Q: The target is an ArsR family transcriptional regulator from Anoxynatronum: MPHNSDNTTMIQLQQAADLLKAMGHPVRLCILKRLTDRGVTNVQQLQHCLSVPQSTVSQHLAVLRNAGIIQGQRQGLEIHYQIIHPQVPALIHQLQLSMNDDSSP

The starting binder is a nanobody, numbered sequentially along its chain: QVQLQESGGGLVQPGGSLRLSCAASGRGFRLLQASWFRQAPGKEREFVATANLLDGTTFYADSVQGRFTVSRDNAKNTVYLQMNSLKPEDTAVYYCAILASDSSGRRTRYWGQGTQVTVSS

Structure prediction before any mutation:
């Protein structure tokens, strides 16, 4: 646990740096943008939207999950992912990422 | 553990207003973030608005910016979506999604059952 003064500040800075490192990849930023826009997604939807192999999507999901940014829940035969970090949606919004994709049904 | 009750939907004419409510009930949790999504028939669910309840940050989808406002009751555990200047394209089922933490710090995102909003002349 952090102590007061400088130790608490350093722990907070390290946690912020680790968050940014976990987000710092184009595929992971796309995953987070979709989750921010749709609320929930699964591997098949991400694979389709990103045009990357399923194994690549799964690897990046694991990075985000291990960093405490997303959580998966099994629903039937699928795992549905959601953002569980309260600040990540705002960070993604501030990056002003335009997918320029037609997100029609 | 946490249960959400949505209310406030209905039928309204274009240009009208509605306020949706999302009441979270249960014990031993803290609300971290509240979001609203909507889904029209045959369309993917889409983001409407979010509020980070820890720092007060809010942001909105472009299609509702300036017309919709997220707010919170000071008595806490209830979040609102004020919808003004409603248009037929706002017709959808609206869902609230609440990120909450329990006493052990475990975070879970809960979804409401949805409430219908119909904007029609």
């Amino acid at each position: 646990m952090p102590h007061n003064s400088d130790n608490t500040t350093m722990i907070q800075l390290q946690q912020a740096a680790d968050l940014l490192k976990a987000m710092g990849h184009p595929v992971r930023l796309c995953i987070l943008k979709r989750l921010t826009d749709r609320g929930v997604t699964n591997v098949q939807q991400l694979q389709h939207c990103l045009s990357v192999p399923q194994s690549t999507v799964s690897q990046h999901l694991a990075v985000l999950r291990n960093a405490g940014i997303i959580q998966g829940q099994r629903q039937g035969l699928e795992i549905h992912y959601q953002i569980i970090h309260p600040q990540v949606p705002a960070l993604i919004h501030q990056l002003q990422l335009s997918m320029n994709d037609d997100s029609s049904p | 553990q946490v249960q959400l009750q949505e209310s406030g939907g209905g039928l309204v004419q274009p240009g009208g207003s509605l306020r949706l409510s999302c009441a979270a009930s249960g014990r031993g949790f803290r609300l971290l973030q509240a979001s609203w999504f909507r889904q029209a028939p045959g369309k993917e669910r889409e983001f409407v608005a979010t509020a980070n309840l820890l720092d007060g940050t809010t942001f909105y989808a472009d299609s509702v910016q300036g017309r919709f406002t997220v707010s919170r009751d000071n008595a806490k555990n209830t979040v609102y979506l004020q919808m003004n200047s409603l248009k037929p394209e706002d017709t959808a089922v609206y869902y609230c999604a609440i990120l909450a933490s329990d006493s052990s710090g475990r975070r879970t995102r809960y979804w409401g059952q949805g409430t219908q909003v119909t904007v029609s002349s």

A: Every structure and outcome here is a computed prediction, with no experiment to confirm it.

Q: Does changing the binder's threonine 57 to proline and leucine 99 to arginine reduce binding to the target?

A: Yes, it sharply reduces predicted binding, so the starting design remains the incumbent. The binder's Leu99, in CDR3, rests against the target's Ile84 and Pro86, while Thr57, in CDR2, only grazes target Ala90. The new design has no reliable placement on the target. A charged arginine probably suits that nonpolar patch poorly, though proline could also distort CDR2.

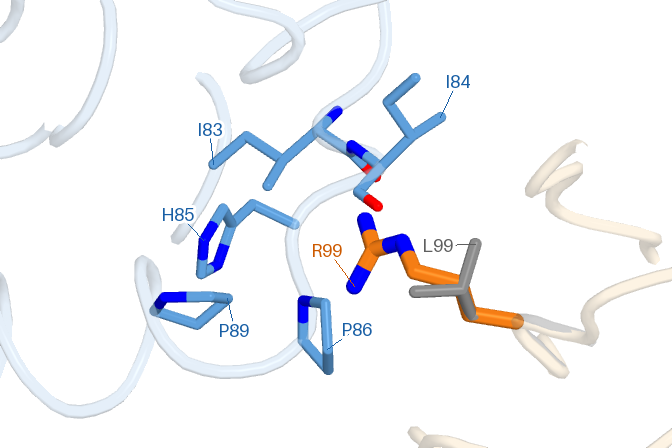
Leucine 99 to arginine near target Ile84, His85 and Pro86, with the old side chain gray, the new one orange and target residues blue. Here and below, any dashes link polar atoms that lie close in one sampled model; the text counts only contacts that most of the models share.

Q: In what direction, if any, would glutamine 33 to alanine with arginine 109 to alanine move binding?

A: Far downward, in the prediction. In the incumbent, Gln33 of CDR1 hydrogen bonds to the backbone of target Pro86, and Arg109 of CDR3 lies against target Gln82. With both cut back to methyl groups, no convincing complex forms. Alanine is plausibly too short to maintain either contact.

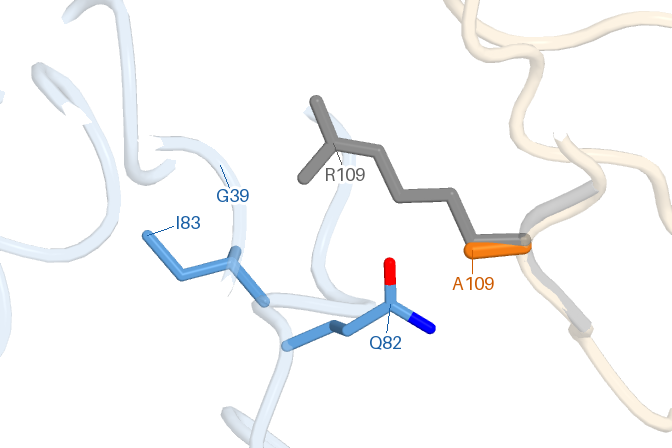
Arginine 109 to alanine, beside target Gly39, Gln82 and Ile83.

Q: Does leucine 32 to valine with phenylalanine 59 to asparagine make this a better binder?

A: No, it is predicted to be a much worse one. Leu32 of CDR1 touches target Pro86, and Phe59 of CDR2 covers Pro89, Ala90 and His93 on a target helix. Both replacements offer less nonpolar surface, which may be why this design finds no definite position.

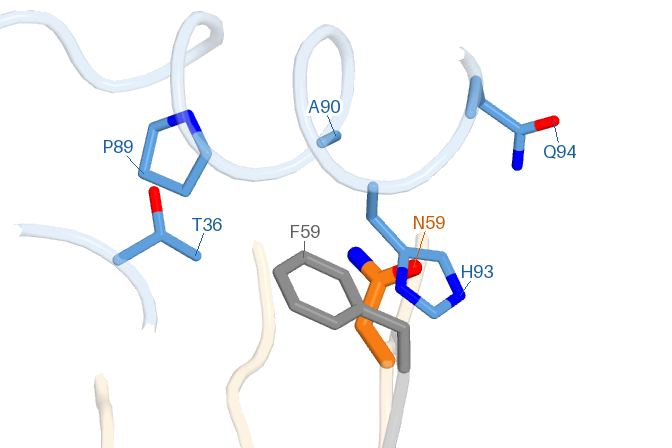
Phenylalanine 59 to asparagine, with target Pro89, Ala90 and His93.

Q: Should I prioritize serine 103 to glutamate with arginine 109 to leucine when choosing which binders to make?

A: Yes, prioritize it; predicted binding rises, and both changes carry forward in the new incumbent. Binder Leu109 sits against target Gln82 as arginine did, while position 103, also in CDR3, has no lasting contact before or after. Binder Arg107 even loses its packing against target Ile84, so the contacts don't explain the gain. Less positive charge on CDR3 might help, but neither change can be credited alone.

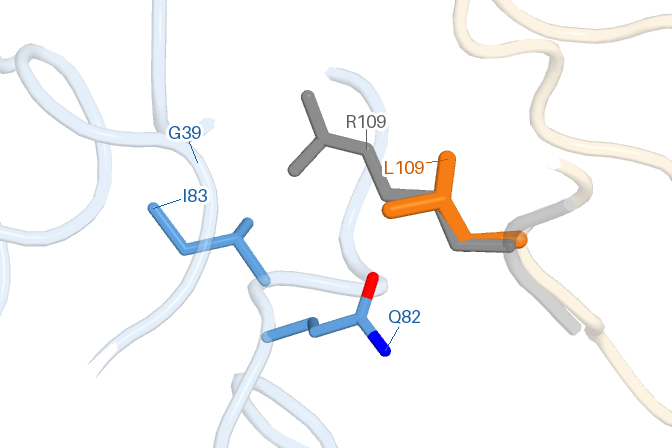
Arginine 109 to leucine, beside target Gly39, Gln82 and Ile83.

Q: Does phenylalanine 59 to tyrosine with leucine 109 to tryptophan reduce binding?

A: Yes, modelled binding drops far below the incumbent's, and the placement becomes uncertain. Tyrosine adds a hydroxyl to the ring that meets target Pro89, Ala90 and His93, and tryptophan puts a double ring where leucine meets target Gln82. Either could crowd the interface.

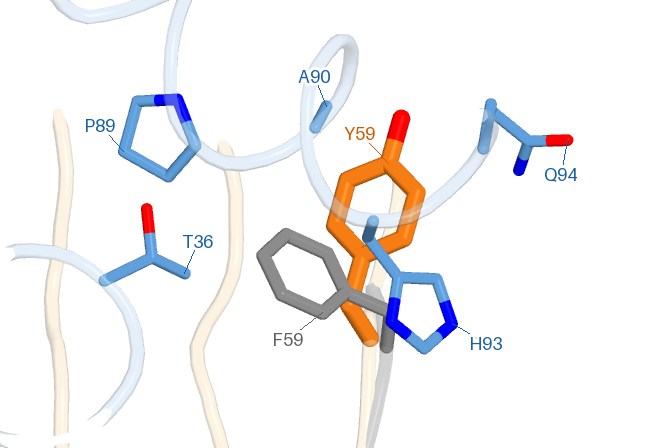
Phenylalanine 59 to tyrosine, with target Pro89, Ala90 and His93.

Q: Which way, if any, would leucine 32 to valine with leucine 99 to aspartate move binding?

A: Steeply downward, as computed. Both binder leucines lean on target Pro86, and Leu99 also reaches target Ile84. No trustworthy arrangement emerges for their replacements. Valine has less reach, and burying aspartate against this nonpolar patch would likely strip water from its charge without supplying a partner.

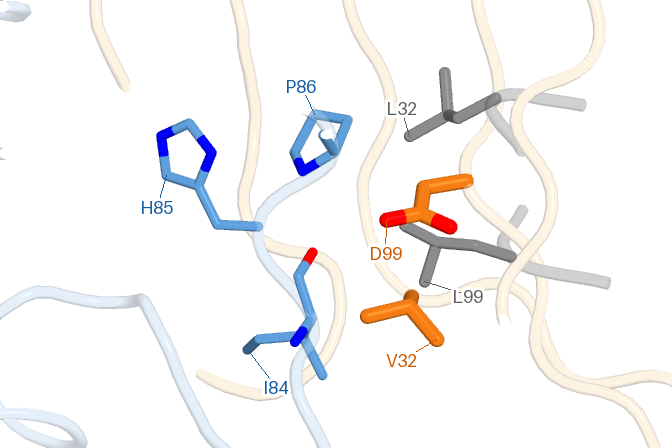
Leucine 99 to aspartate and leucine 32 to valine, around target Ile84, His85 and Pro86.

Q: Does leucine 32 to aspartate with phenylalanine 59 to aspartate make a better binder?

A: No, a far worse one by prediction, with no settled way of sitting on the target. The incumbent uses these binder positions to cover target Pro86 and the helix face around Pro89 and Ala90. Short, charged side chains presumably prefer water to those surfaces.

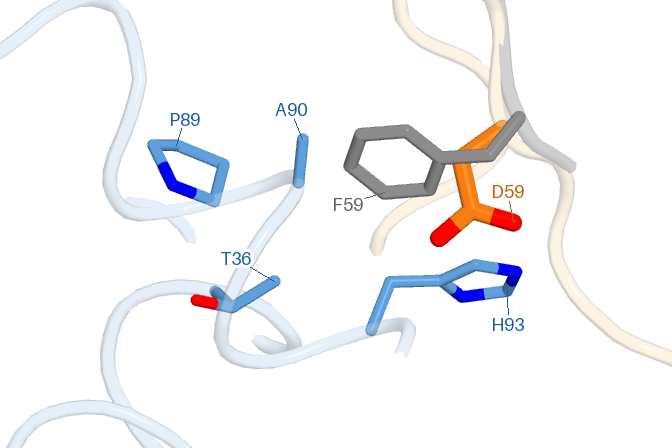
Phenylalanine 59 to aspartate, with target Pro89, Ala90 and His93.

Q: Should I prioritize glutamine 33 to tryptophan with phenylalanine 59 to tyrosine?

A: No, deprioritize it; expected binding falls a long way. The binder adopts a different orientation. Its Trp33 lies against target Gln87 and Ala90, giving up glutamine's hydrogen bond to the target's Pro86 backbone. Its Tyr59 keeps target Ala90 and His93, leaves Pro89, and both touches and hydrogen bonds to Gln94. The added bulk may push the binder into a poorer fit despite these new contacts.

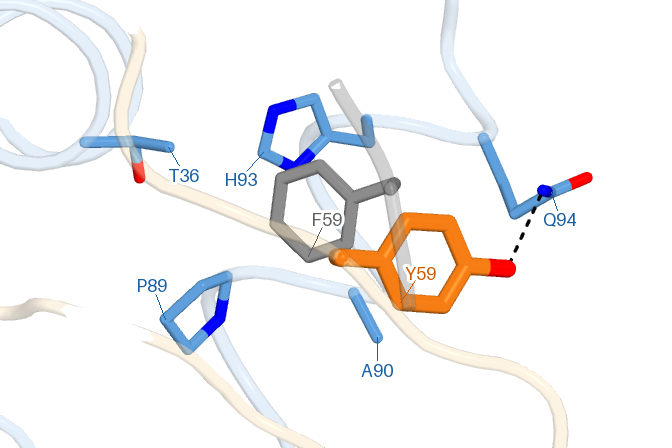
Phenylalanine 59 to tyrosine, with target Ala90, His93 and Gln94.

Q: Does leucine 32 to isoleucine with glutamine 33 to serine reduce binding?

A: Yes, the predicted loss is large, and the binder's position is unresolved. Both CDR1 residues engage target Pro86 in the incumbent, one by packing and one by hydrogen bonding. Isoleucine branches closer to the backbone than leucine, and serine is much shorter than glutamine, so similar chemistry may not make up for altered shape.

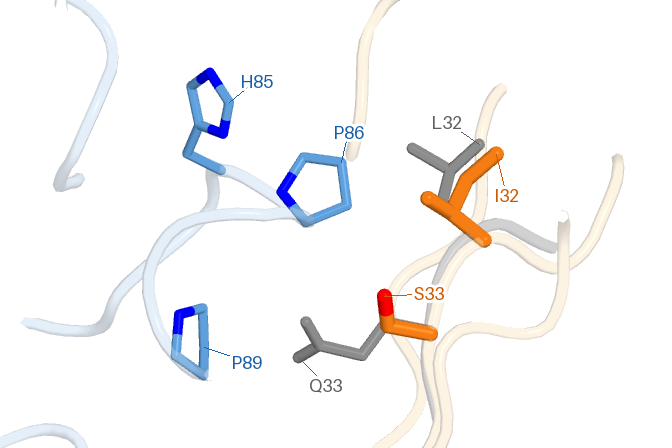
Glutamine 33 to serine and leucine 32 to isoleucine, near target His85, Pro86 and Pro89.

Q: In what direction, if any, would phenylalanine 59 to tryptophan with arginine 107 to leucine move binding?

A: Downward, by a wide predicted margin. Binder Trp59 retains target His93 but loses Pro89 and Ala90. The incumbent's Arg107 hydrogen bonds to the backbone of target Gly68 and Ile84, whereas leucine only brushes target Gln71, Ile84 and Pro86. A hydrocarbon side chain cannot donate those bonds, and the losses at both sites may contribute.

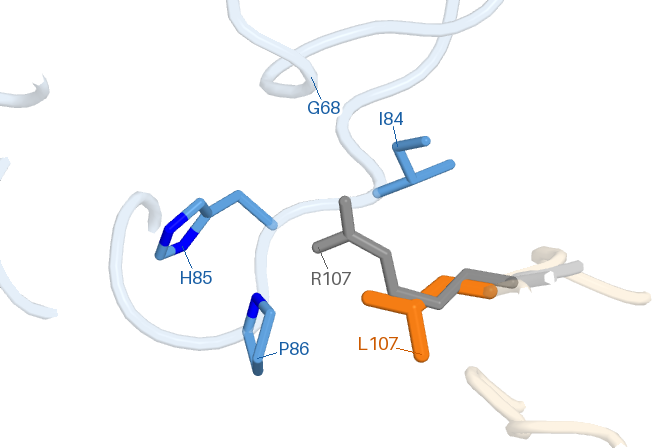
Arginine 107 to leucine, near target Gly68, Ile84 and Pro86.

Q: Does asparagine 52 to glutamate with phenylalanine 59 to tyrosine improve the binder?

A: No, it comes out much worse in the prediction, with no dependable complex. Asn52, in CDR2, skims target Pro86 and Gln87, and glutamate would bring a charge to that edge. Tyrosine again alters the ring facing the target helix. It has now appeared in three poor designs, which casts suspicion on it, though always alongside another change.

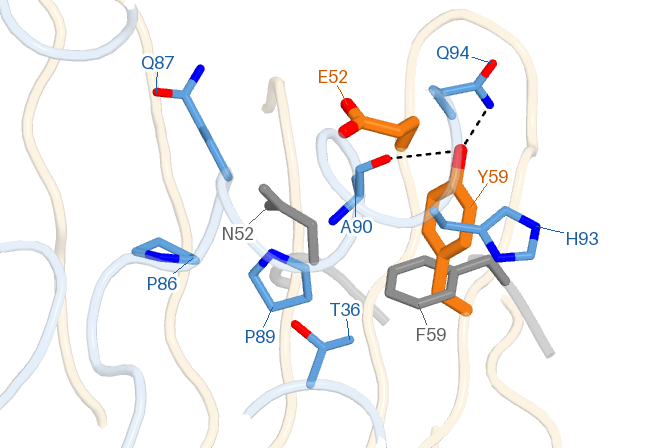
Phenylalanine 59 to tyrosine and asparagine 52 to glutamate, with target Pro86, Gln87, Ala90 and His93.

Q: Does asparagine 52 to valine with leucine 109 to glutamate deserve priority?

A: No, deprioritize it; computed binding falls heavily, and no clear docking remains. Binder Asn52 has only glancing contact with target Pro86 and Gln87, while Leu109 rests on target Gln82. Glutamate may be a poor packing partner there, or valine may disturb CDR2; the contacts cannot say which.

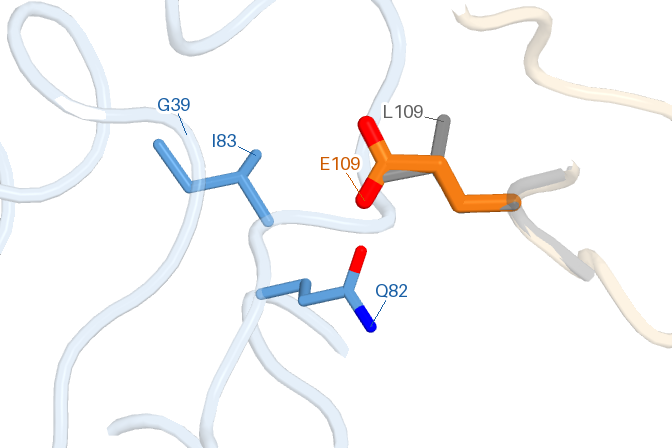
Leucine 109 to glutamate, beside target Gly39, Gln82 and Ile83.

Q: Does leucine 32 to tyrosine with leucine 109 to isoleucine reduce binding?

A: Yes, it greatly reduces expected binding and leaves the placement in doubt. Tyrosine may be too large for leucine's spot against target Pro86. The change beside target Gln82 looks milder, but its different branching cannot be assumed harmless.

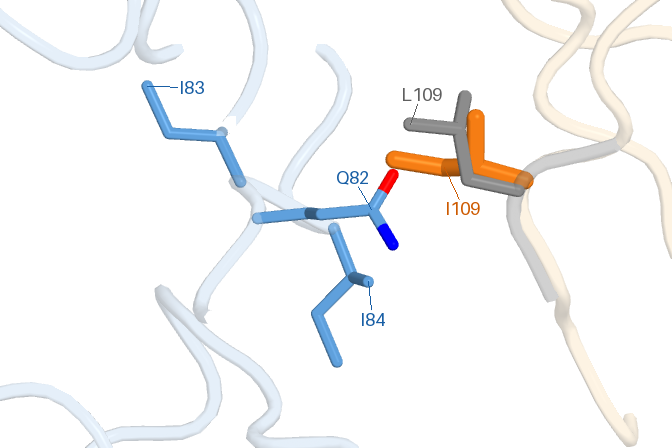
Leucine 109 to isoleucine, beside target Gln82, Ile83 and Ile84.

Q: Where, if anywhere, would asparagine 52 to phenylalanine with phenylalanine 59 to asparagine move binding?

A: Downward in the prediction, plainly though not drastically. Where binder Asn52 hardly reached the target, Phe52 spreads over target Ile83, Ile84, His85, Pro86 and Pro89. Binder Asn59 still touches target Pro89, loses Ala90, and hydrogen bonds to His93 and the Thr36 backbone.

The whole binder shifts, too. Its Gln33 gains a hydrogen bond to the target's Ile83 backbone, its Phe37 trades target Arg38 for Val40, and its Phe47 picks up Arg38. Its Glu44 loses both the salt bridge to target Arg34 and the packing against Arg38. The new contacts apparently fail to repay what is lost.

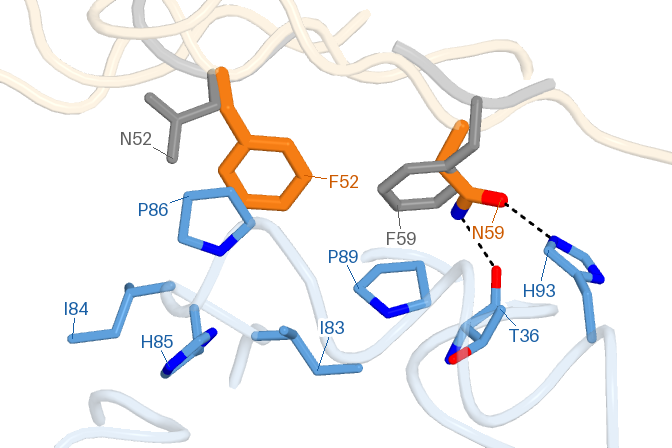
Phenylalanine 59 to asparagine and asparagine 52 to phenylalanine, with target Thr36, Ile84, Pro86, Pro89 and His93.

Q: Does leucine 99 to methionine with arginine 107 to isoleucine make this a better binder?

A: No, it is modelled as a far worse one, lacking a credible bound position. Isoleucine cannot reproduce arginine's hydrogen bonds to the backbone of target Gly68 and Ile84, echoing the earlier design with leucine there. Methionine stays nonpolar, but is more flexible than leucine and may fit target Ile84 and Pro86 less snugly.

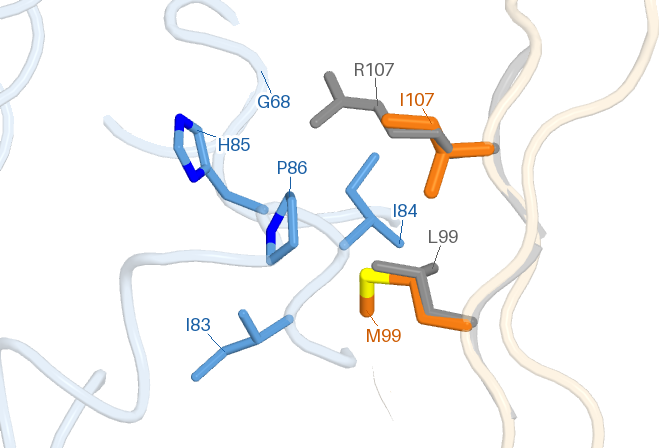
Arginine 107 to isoleucine and leucine 99 to methionine, near target Gly68, Ile84 and Pro86.

Q: Should I prioritize glutamine 33 to leucine with threonine 57 to serine?

A: Yes, prioritize it; predicted binding rises, and this design becomes the incumbent. Binder position 33 gives up its hydrogen bond to the target's Pro86 backbone and instead nestles against target Pro89. Binder position 57 makes no consistent contact as either residue. That points toward leucine, without isolating it. A medium-sized nonpolar side chain may fit the proline ring where alanine and serine are too small and tryptophan too bulky.

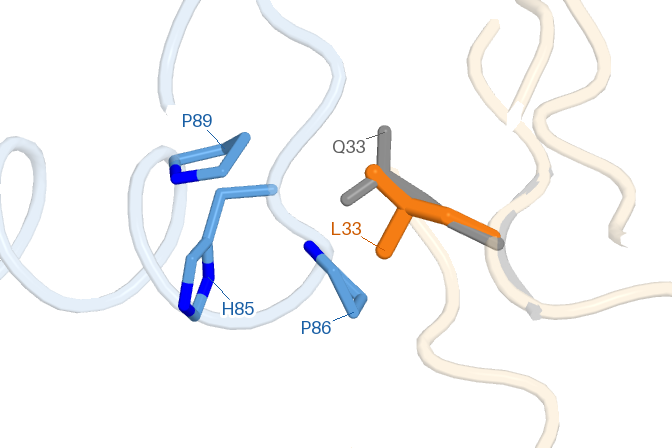
Glutamine 33 to leucine, near target His85, Pro86 and Pro89.

Q: Which design is best overall?

A: The current incumbent, which is predicted to bind far better than the start, with a confidently modelled interface. It carries glutamine 33 to leucine, threonine 57 to serine, serine 103 to glutamate and arginine 109 to leucine.

Its sequence is: QVQLQESGGGLVQPGGSLRLSCAASGRGFRLLLASWFRQAPGKEREFVATANLLDGSTFYADSVQGRFTVSRDNAKNTVYLQMNSLKPEDTAVYYCAILASDESGRRTLYWGQGTQVTVSS

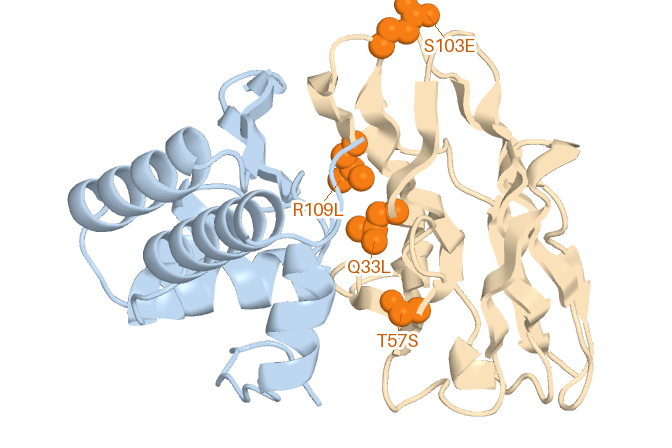
The whole final complex, with the target pale blue, the binder pale orange and the side chains that differ from the start as orange spheres.

Q: What does this target want from a binder?

A: The predictions favor closely fitted nonpolar side chains over its loop and adjoining helix: binder Leu32 on target Pro86, binder Leu99 on Ile84 and Pro86, binder Leu33 on Pro89, and binder Phe59 across Pro89, Ala90 and His93. They also favor binder Leu109 beside target Gln82, and keeping binder Arg107 to donate hydrogen bonds to the target backbone at Gly68 and Ile84.

The framework supplies the rest, though no design varies it. Binder Glu44 forms salt bridges with target Arg34 and Arg38, the backbones of binder Arg45 and Phe47 bond to target Arg38 and Asp37, and binder Phe37 and Trp111 together cover target Arg38, Gly39 and Gln82.

Because the changes come in pairs, advice on any single position is an inference. Still, the predictions argue against charge at binder positions 32, 59 and 99, against very small or very bulky residues at 33 and 109, and against a nonpolar residue at 107. They favor leaving Leu32, Phe59 and Leu99 as they are, since even close substitutes appear only in designs expected to bind less well.